Engineer: The target is a TIGR02646 family protein from Corynebacterium variabile.

Target sequence: MRGFSRPSPGPECLKAVPVGTPWGDFGSSCKDQVRSALRMMQTGQGSALCAYCESVLGPRSGTHIEHFVSRSRDPGLTYEWHNLFLSCGHADHCGQYKDSRKASSCDLSDLIRPDSKDPDAYLHFHSSGEVWVREGLSGGERTRAQTTIDVLNLNAPSLKAARRALITQARDMILQDLDFLEGLEDEDRQEVLAEDIDAFQSGPYPTAGRHFFTHLV

Starting minibinder: MKLSKEEKEALEKAVKKNDDYLGDDGITDEDYKKDKEILLKLMKIFYGIFAKKFKELGLEEVSKEELDEYADEIADIFLEVKRRKSKQ

Predicted starting complex, target first:
Amino acid sequence: MRGFSRPSPGPECLKAVPVGTPWGDFGSSCKDQVRSALRMMQTGQGSALCAYCESVLGPRSGTHIEHFVSRSRDPGLTYEWHNLFLSCGHADHCGQYKDSRKASSCDLSDLIRPDSKDPDAYLHFHSSGEVWVREGLSGGERTRAQTTIDVLNLNAPSLKAARRALITQARDMILQDLDFLEGLEDEDRQEVLAEDIDAFQSGPYPTAGRHFFTHLV
Amino acid sequence: MKLSKEEKEALEKAVKKNDDYLGDDGITDEDYKKDKEILLKLMKIFYGIFAKKFKELGLEEVSKEELDEYADEIADIFLEVKRRKSKQ
Repeated sequence: MRGFSRPSPGPECLKAVPVGTPWGDFGSSCKDQVRSALRMMQTGQGSALCAYCESVLGPRSGTHIEHFVSRSRDPGLTYEWHNLFLSCGHADHCGQYKDSRKASSCDLSDLIRPDSKDPDAYLHFHSSGEVWVREGLSGGERTRAQTTIDVLNLNAPSLKAARRALITQARDMILQDLDFLEGLEDEDRQEVLAEDIDAFQSGPYPTAGRHFFTHLV
Repeated sequence: MKLSKEEKEALEKAVKKNDDYLGDDGITDEDYKKDKEILLKLMKIFYGIFAKKFKELGLEEVSKEELDEYADEIADIFLEVKRRKSKQ
């Protein structure tokens, strides 16, 4: 989970949606404009990423408009730009899990908004593929971090396996490049490593990748 | 070619004191071996980064010669402290 900035204002078409319009009646043209704006907002160094788990978002399938405050909890926020994210469509984590009966109810102030709080201040991604609450947090910060992990199920088995697989690929790539670097000048070494780090940041789960490199050194 | 007992204990304490808790050990023996190989190569290539890291941990400044001499043991200390042994 990574922080990003929300452009303001959002798509102008949202302002034209009549009060009380059911989500099923939301026009496809405005819906596509909202998706495009959210994809731009949530594009990292390569691809648009799920607001919560950082999986790469496909152009259509496996991606949905996520209501941070669900429509059932507050219908008045359905078309509010600041309430909208893109999430992966996986049933076992992120937006689908958060709004399912399996997720615990929470105070929304205890759920990290990636557009207002830096999740990196709260969460530590292990090279095992697990995510943990950082050490040294206050009681309120610790509650917010733990609630975010639990409500979004960020340690779902599929997510842990995906992040671990990425880190395995990172180990192998770094090992190959380090053998190459021994023969280079210092400037060239730094450039090659920076390119490797950037390639690792342009794909899925960039926070887990960055934490691996940072904590290894 | 080995750190003294006192030096080893000081490094372990400093790394434990200043590092994040790593939690459950999902790291296999193969993963550990790869991480150690990466660390050994990085210490050889990027001495200045590791010297700064030791200073930040509150240890005495480590020379390039000392880092090269003790690299294997230093790598084990870093990795064992950062990796909780869950398989015991």

Analyst: All structures and binding effects here are inferred by computation, not observed.

Engineer: The first trial is D25P, in a binder loop. Is this variant predicted to be a poorer binder than the starting design?

Analyst: No, a better one. Asp25 has no lasting contact, whereas Pro25 rests against target His126 and Trp132 and hydrogen-bonds through its backbone to Ser128. Proline's ring plausibly suits those aromatic side chains. This becomes the template.

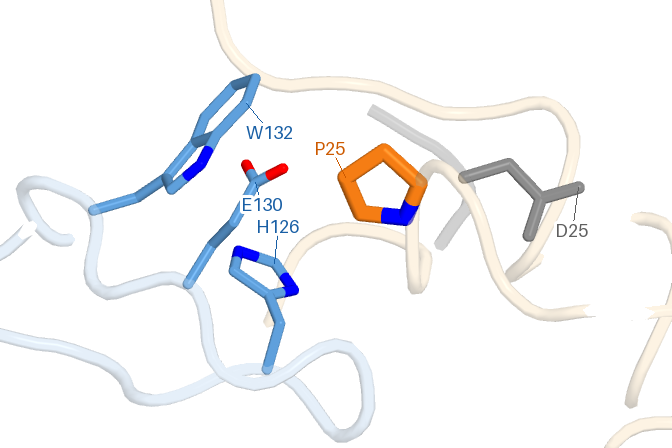
D25P near target His126, Glu130 and Trp132, with the old side chain gray, the new one orange and target residues blue. Each close-up shows one of several predicted models, with close polar atoms joined by dashes; the description keeps to bonds found in a majority of the models.

Engineer: Does I38F, in the binder's second helix, weaken predicted binding?

Analyst: Yes, greatly. Ile38 nestles among target Arg171, Ile174, Leu175, Leu178 and Leu216. With phenylalanine the binder cannot be placed reliably, perhaps because a rigid ring fits this largely hydrophobic patch poorly.

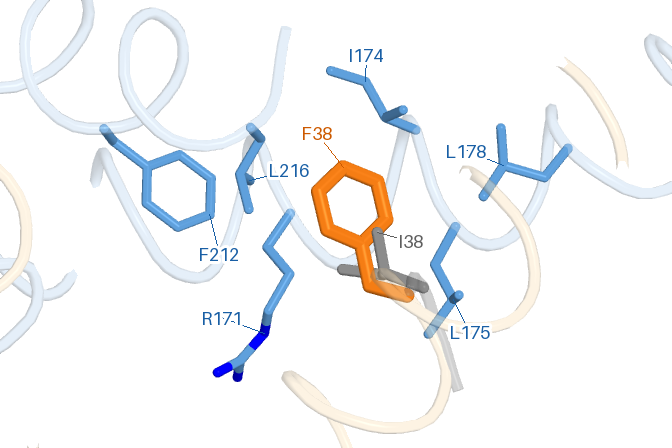
I38F among target Arg171, Ile174, Leu175, Leu178 and Leu216.

Engineer: Does E37S, next door, hurt or help?

Analyst: It hurts predicted binding. Glu37 lies against target Leu175, while Ser37 makes no stable contact and the binder sits differently. Serine may be too short to reach.

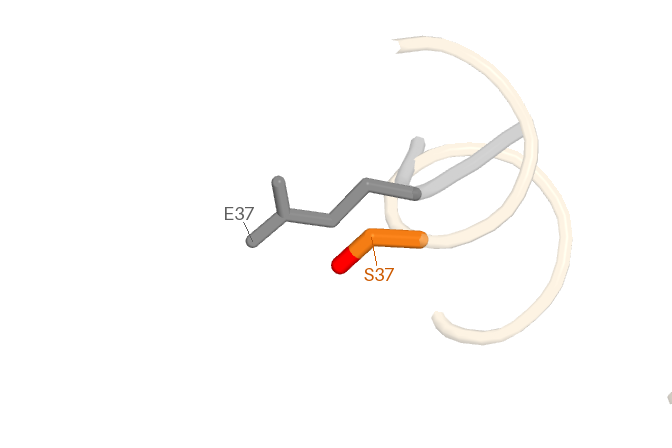
E37S, with the old binder overlaid on the new pose and no target residue near enough to draw.

Engineer: Does K34A, on the same helix, disrupt association?

Analyst: No, modelled association is essentially unaffected. Lys34 contacts target Arg171 and Leu175 and forms a salt bridge with Asp172. Ala34 only grazes the first two, so the bridge seems dispensable. The template keeps lysine.

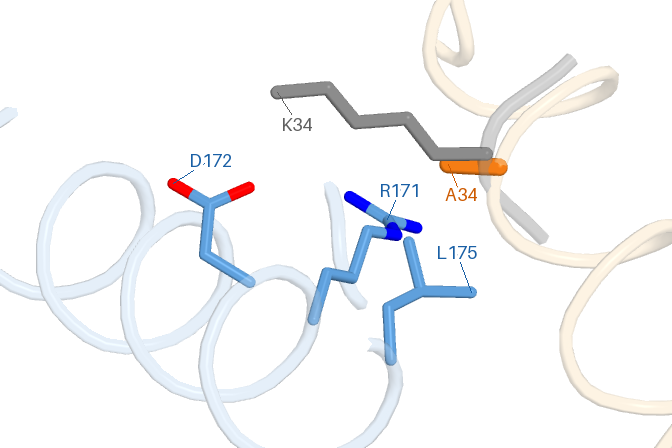
K34A beside target Arg171, Asp172 and Leu175.

Engineer: Are D35E and I38L together expected to enhance or reduce affinity?

Analyst: They are expected to reduce it sharply, and no dependable complex emerges. Binder Asp35 normally pairs with target Arg171, and Ile38 fills the adjacent patch. The substitutions preserve charge and hydrophobicity, so length or branching may matter, but neither can be blamed individually.

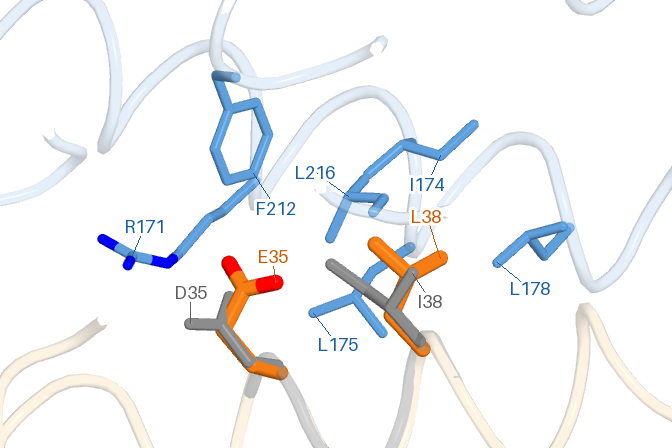
I38L and D35E overlaid on the earlier pose, near target Arg171, Ile174, Leu175 and Leu178.

Engineer: Is F46E, in the loop after that helix, a poorer binder than the template?

Analyst: No, it is predicted to be better. Phe46 leans on target Arg189 and Leu193. Glu46 keeps the leucine contact and forms a salt bridge with the arginine, suggesting that a complementary charge serves better than a ring. It joins the template.

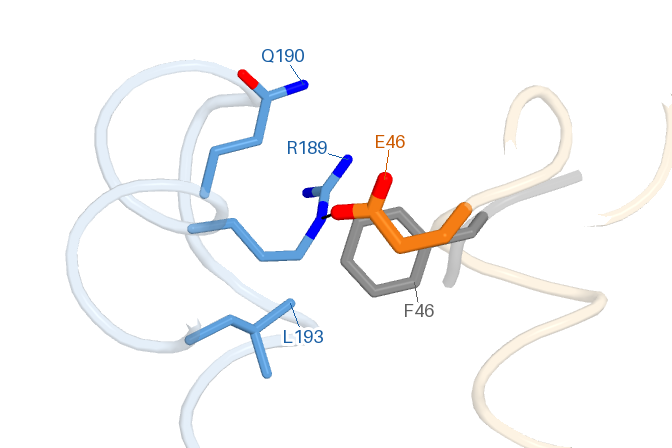
F46E beside target Arg189, Gln190 and Leu193.

Engineer: Does combining D24L and D31Q weaken binding?

Analyst: Yes, severely in the prediction, leaving no trustworthy arrangement. Binder Asp24 hydrogen-bonds to target Ser127 and Ser128, and Asp31 forms salt bridges with Arg164 and Arg171. Leucine's side chain cannot hydrogen-bond and glutamine is uncharged, so either could contribute.

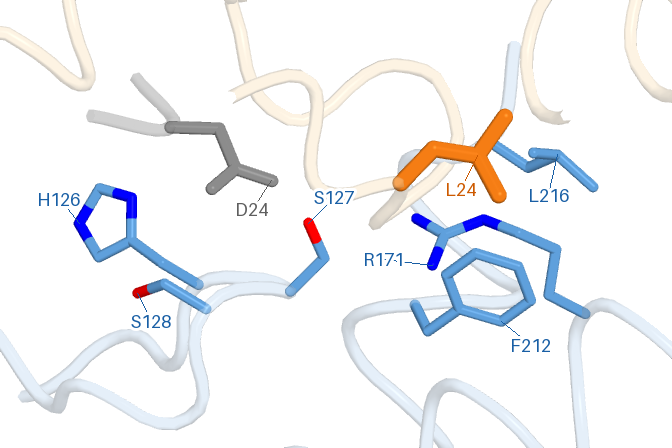
D24L overlaid on the earlier pose, near target His126, Ser127 and Ser128.

Engineer: Does I38Y hurt or help?

Analyst: It hurts computed binding. Tyr38 retains isoleucine's contacts with target Ile174, Leu178 and Leu216 but loses Arg171 and Leu175. Binder Leu39 and Leu42 also lose contacts, as though the ring displaces the helix. Why tyrosine costs less than phenylalanine is unclear.

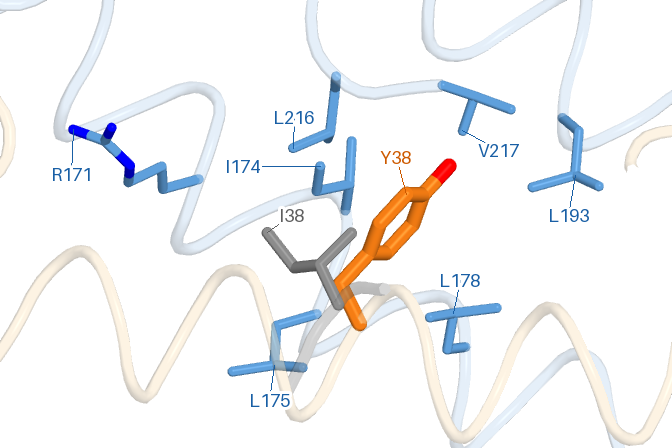
I38Y among target Arg171, Ile174, Leu175, Leu178 and Leu216.

Engineer: Does P25E disrupt association?

Analyst: No, predicted association stays about level. Pro25's contacts with target His126 and Trp132 give way to Glu25 touching Glu130 and forming a salt bridge with Lys160. The loop apparently has another, comparable way to sit. Proline stays in the template.

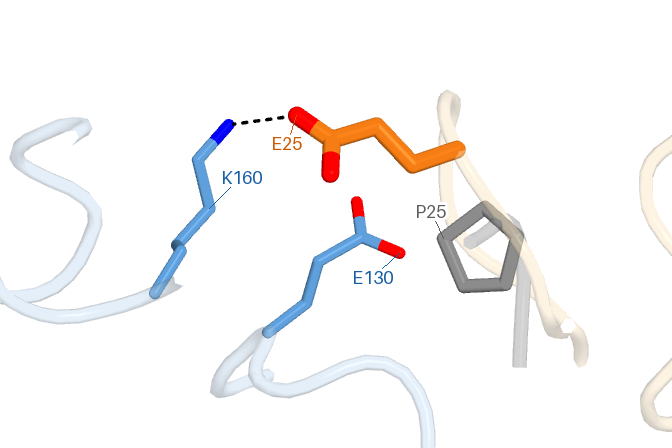
P25E near target Glu130 and Lys160, with the old binder overlaid on the new pose.

Engineer: Is Y21E with D24G expected to enhance or reduce affinity?

Analyst: It is expected to enhance it. Binder Tyr21, in the first helix, only brushes target His124, while Glu21 makes a backbone-to-backbone hydrogen bond with Glu135. Gly24 surrenders aspartate's bonds to target Ser127 and Ser128, but binder Pro25 gains a backbone bond to His126. Glycine may let the loop settle differently, though the credit belongs to the pair. Both are carried forward.

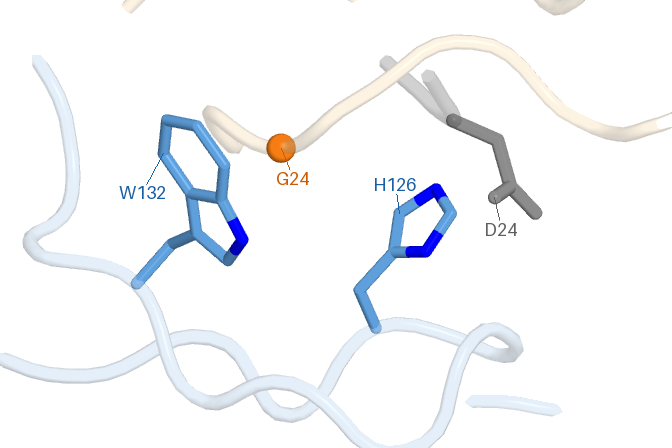
D24G near target His126 and Trp132, with the old binder overlaid on the new pose.

Engineer: Is the variant with G24F and E46S a poorer binder?

Analyst: Yes, it is predicted to be much poorer. Where Gly24 skims target His126 and Trp132, Phe24 contacts His124, Thr214 and His215, and the backbone bonds of binder Glu21 and Pro25 disappear. Ser46 also gives up the salt bridge to target Arg189. Either change could be responsible.

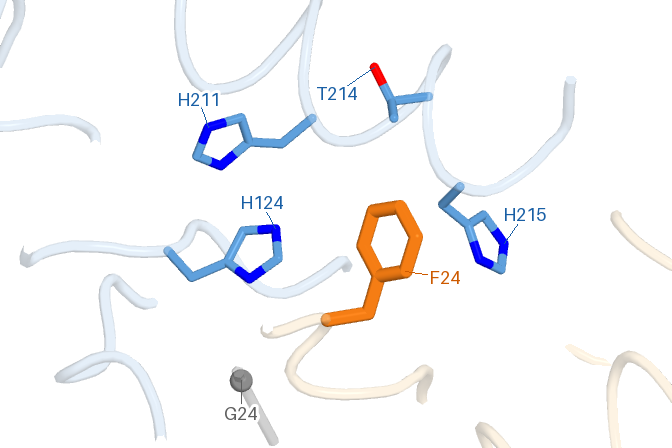
G24F near target His124, Thr214 and His215, with the old binder overlaid on the new pose.

Engineer: Does G24W with F50L weaken binding?

Analyst: Yes, modelled binding falls steeply. Trp24 reaches target His124 and His215, while binder Leu22 loses its hold on both and Glu21 loses its bond to Glu135. In the third helix, Leu50 lacks Phe50's contact with target Val217. The tryptophan may crowd out its neighbor, but its effect is not isolated.

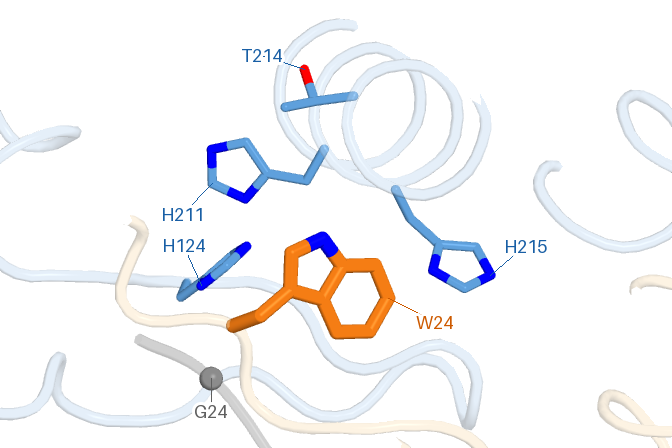
G24W near target His124 and His215, with the old binder overlaid on the new pose.

Engineer: Do K34L and I45K together hurt or help?

Analyst: They help predicted binding. Leu34 keeps lysine's contact with target Arg171 but drops the Asp172 salt bridge. Ile45 touches target Leu181, Glu182 and Arg189, whereas Lys45 runs along Leu178 and Glu182 and hydrogen-bonds to the backbone of Leu181 and Glu182. Its amine may suit the exposed carbonyls at that helix end. Binder Glu46 also shifts to bond with the target backbone around Glu191. Both substitutions enter the template, their separate shares unknown.

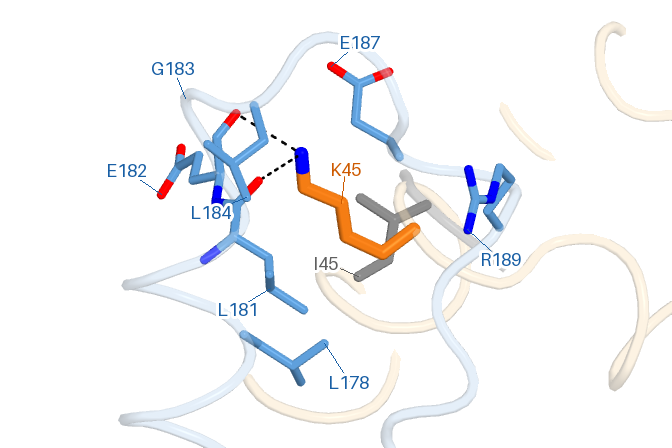
I45K beside target Leu178, Leu181 and Glu182.

Engineer: Does E21Y with E46M disrupt association?

Analyst: Yes, predicted association suffers. Tyr21 trades the backbone bond to target Glu135 for contacts with His124, His126, Ser127 and His215, while binder Leu22 loses its grip. Met46 touches target Leu178, Arg189, Gln190 and Leu193 but lacks glutamate's hydrogen bonds to the backbone of Glu191, Val192 and Leu193. The added packing seemingly fails to repay these combined losses.

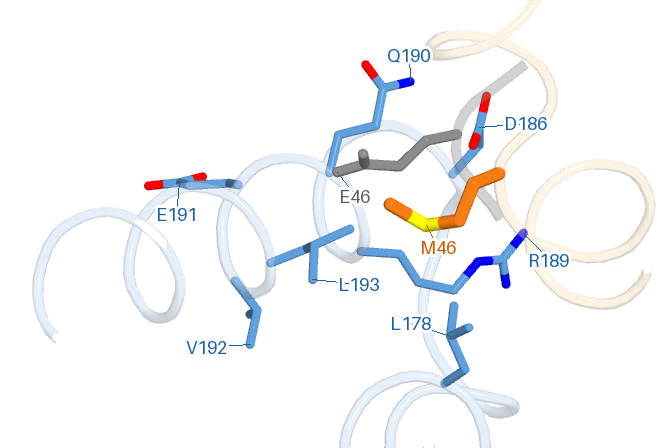
E46M near target Arg189, Gln190, Glu191, Val192 and Leu193.

Engineer: Is G24I with L42Y expected to enhance or reduce affinity?

Analyst: It is expected to reduce it drastically, with no credible placement of the binder. Gly24 takes up little room in the loop, and Leu42 fits against target Ile174 and Leu178. Added bulk at either site could be the cause.

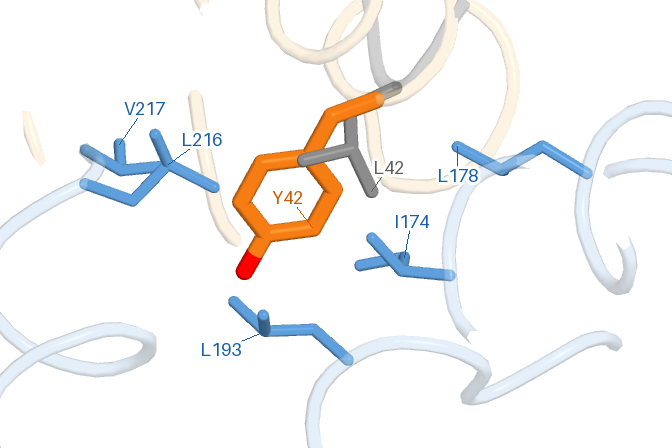
L42Y overlaid on the earlier pose, near target Ile174, Leu178 and Leu193.

Engineer: Which design comes out best overall?

Analyst: The one carrying Y21E, D24G, D25P, K34L, I45K and F46E. It is predicted to bind far better than the starting design, with a confidently modelled interface.

Final sequence: MKLSKEEKEALEKAVKKNDDELGGPGITDEDYKLDKEILLKLMKKEYGIFAKKFKELGLEEVSKEELDEYADEIADIFLEVKRRKSKQ

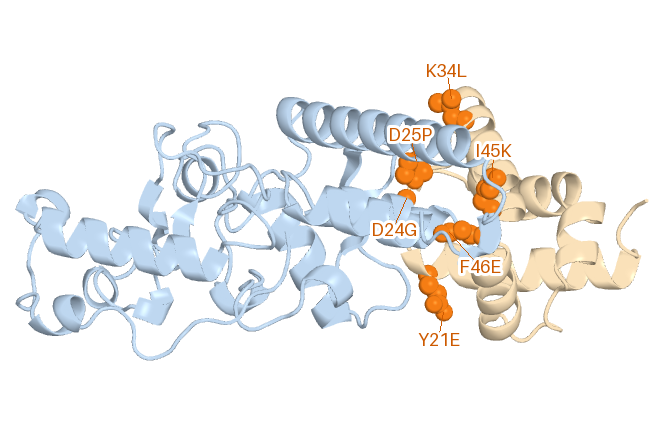
The final complex, with the target pale blue, the binder pale orange and side chains that differ from the start as orange spheres.

Engineer: What does this target want from a binder?

Analyst: The predictions favor aliphatic side chains along the binder's second helix, with Ile38, Leu39 and Leu42 covering the target surface around Ile174, Leu175, Leu178 and Leu216. Charged residues border them: binder Asp31 and Asp35 face target Arg171, and Lys41 faces Asp179. Position 34 needs no charge. Beyond these, binder Lys45 and Glu46 hydrogen-bond to the target backbone, and Phe50 meets target Val217.

At the other end, the favored loop has Gly24 and Pro25, with binder Glu21 through Pro25 making backbone bonds to target Glu135, His124 and His126. Glutamate at 25 does about as well in the setting tested.

The predictions argue against aromatic rings at binder position 38 and against shortening Glu37 to serine. Bulky hydrophobic residues at 24 and losing the carboxylate at 46 also look unfavorable, though that evidence comes from paired substitutions.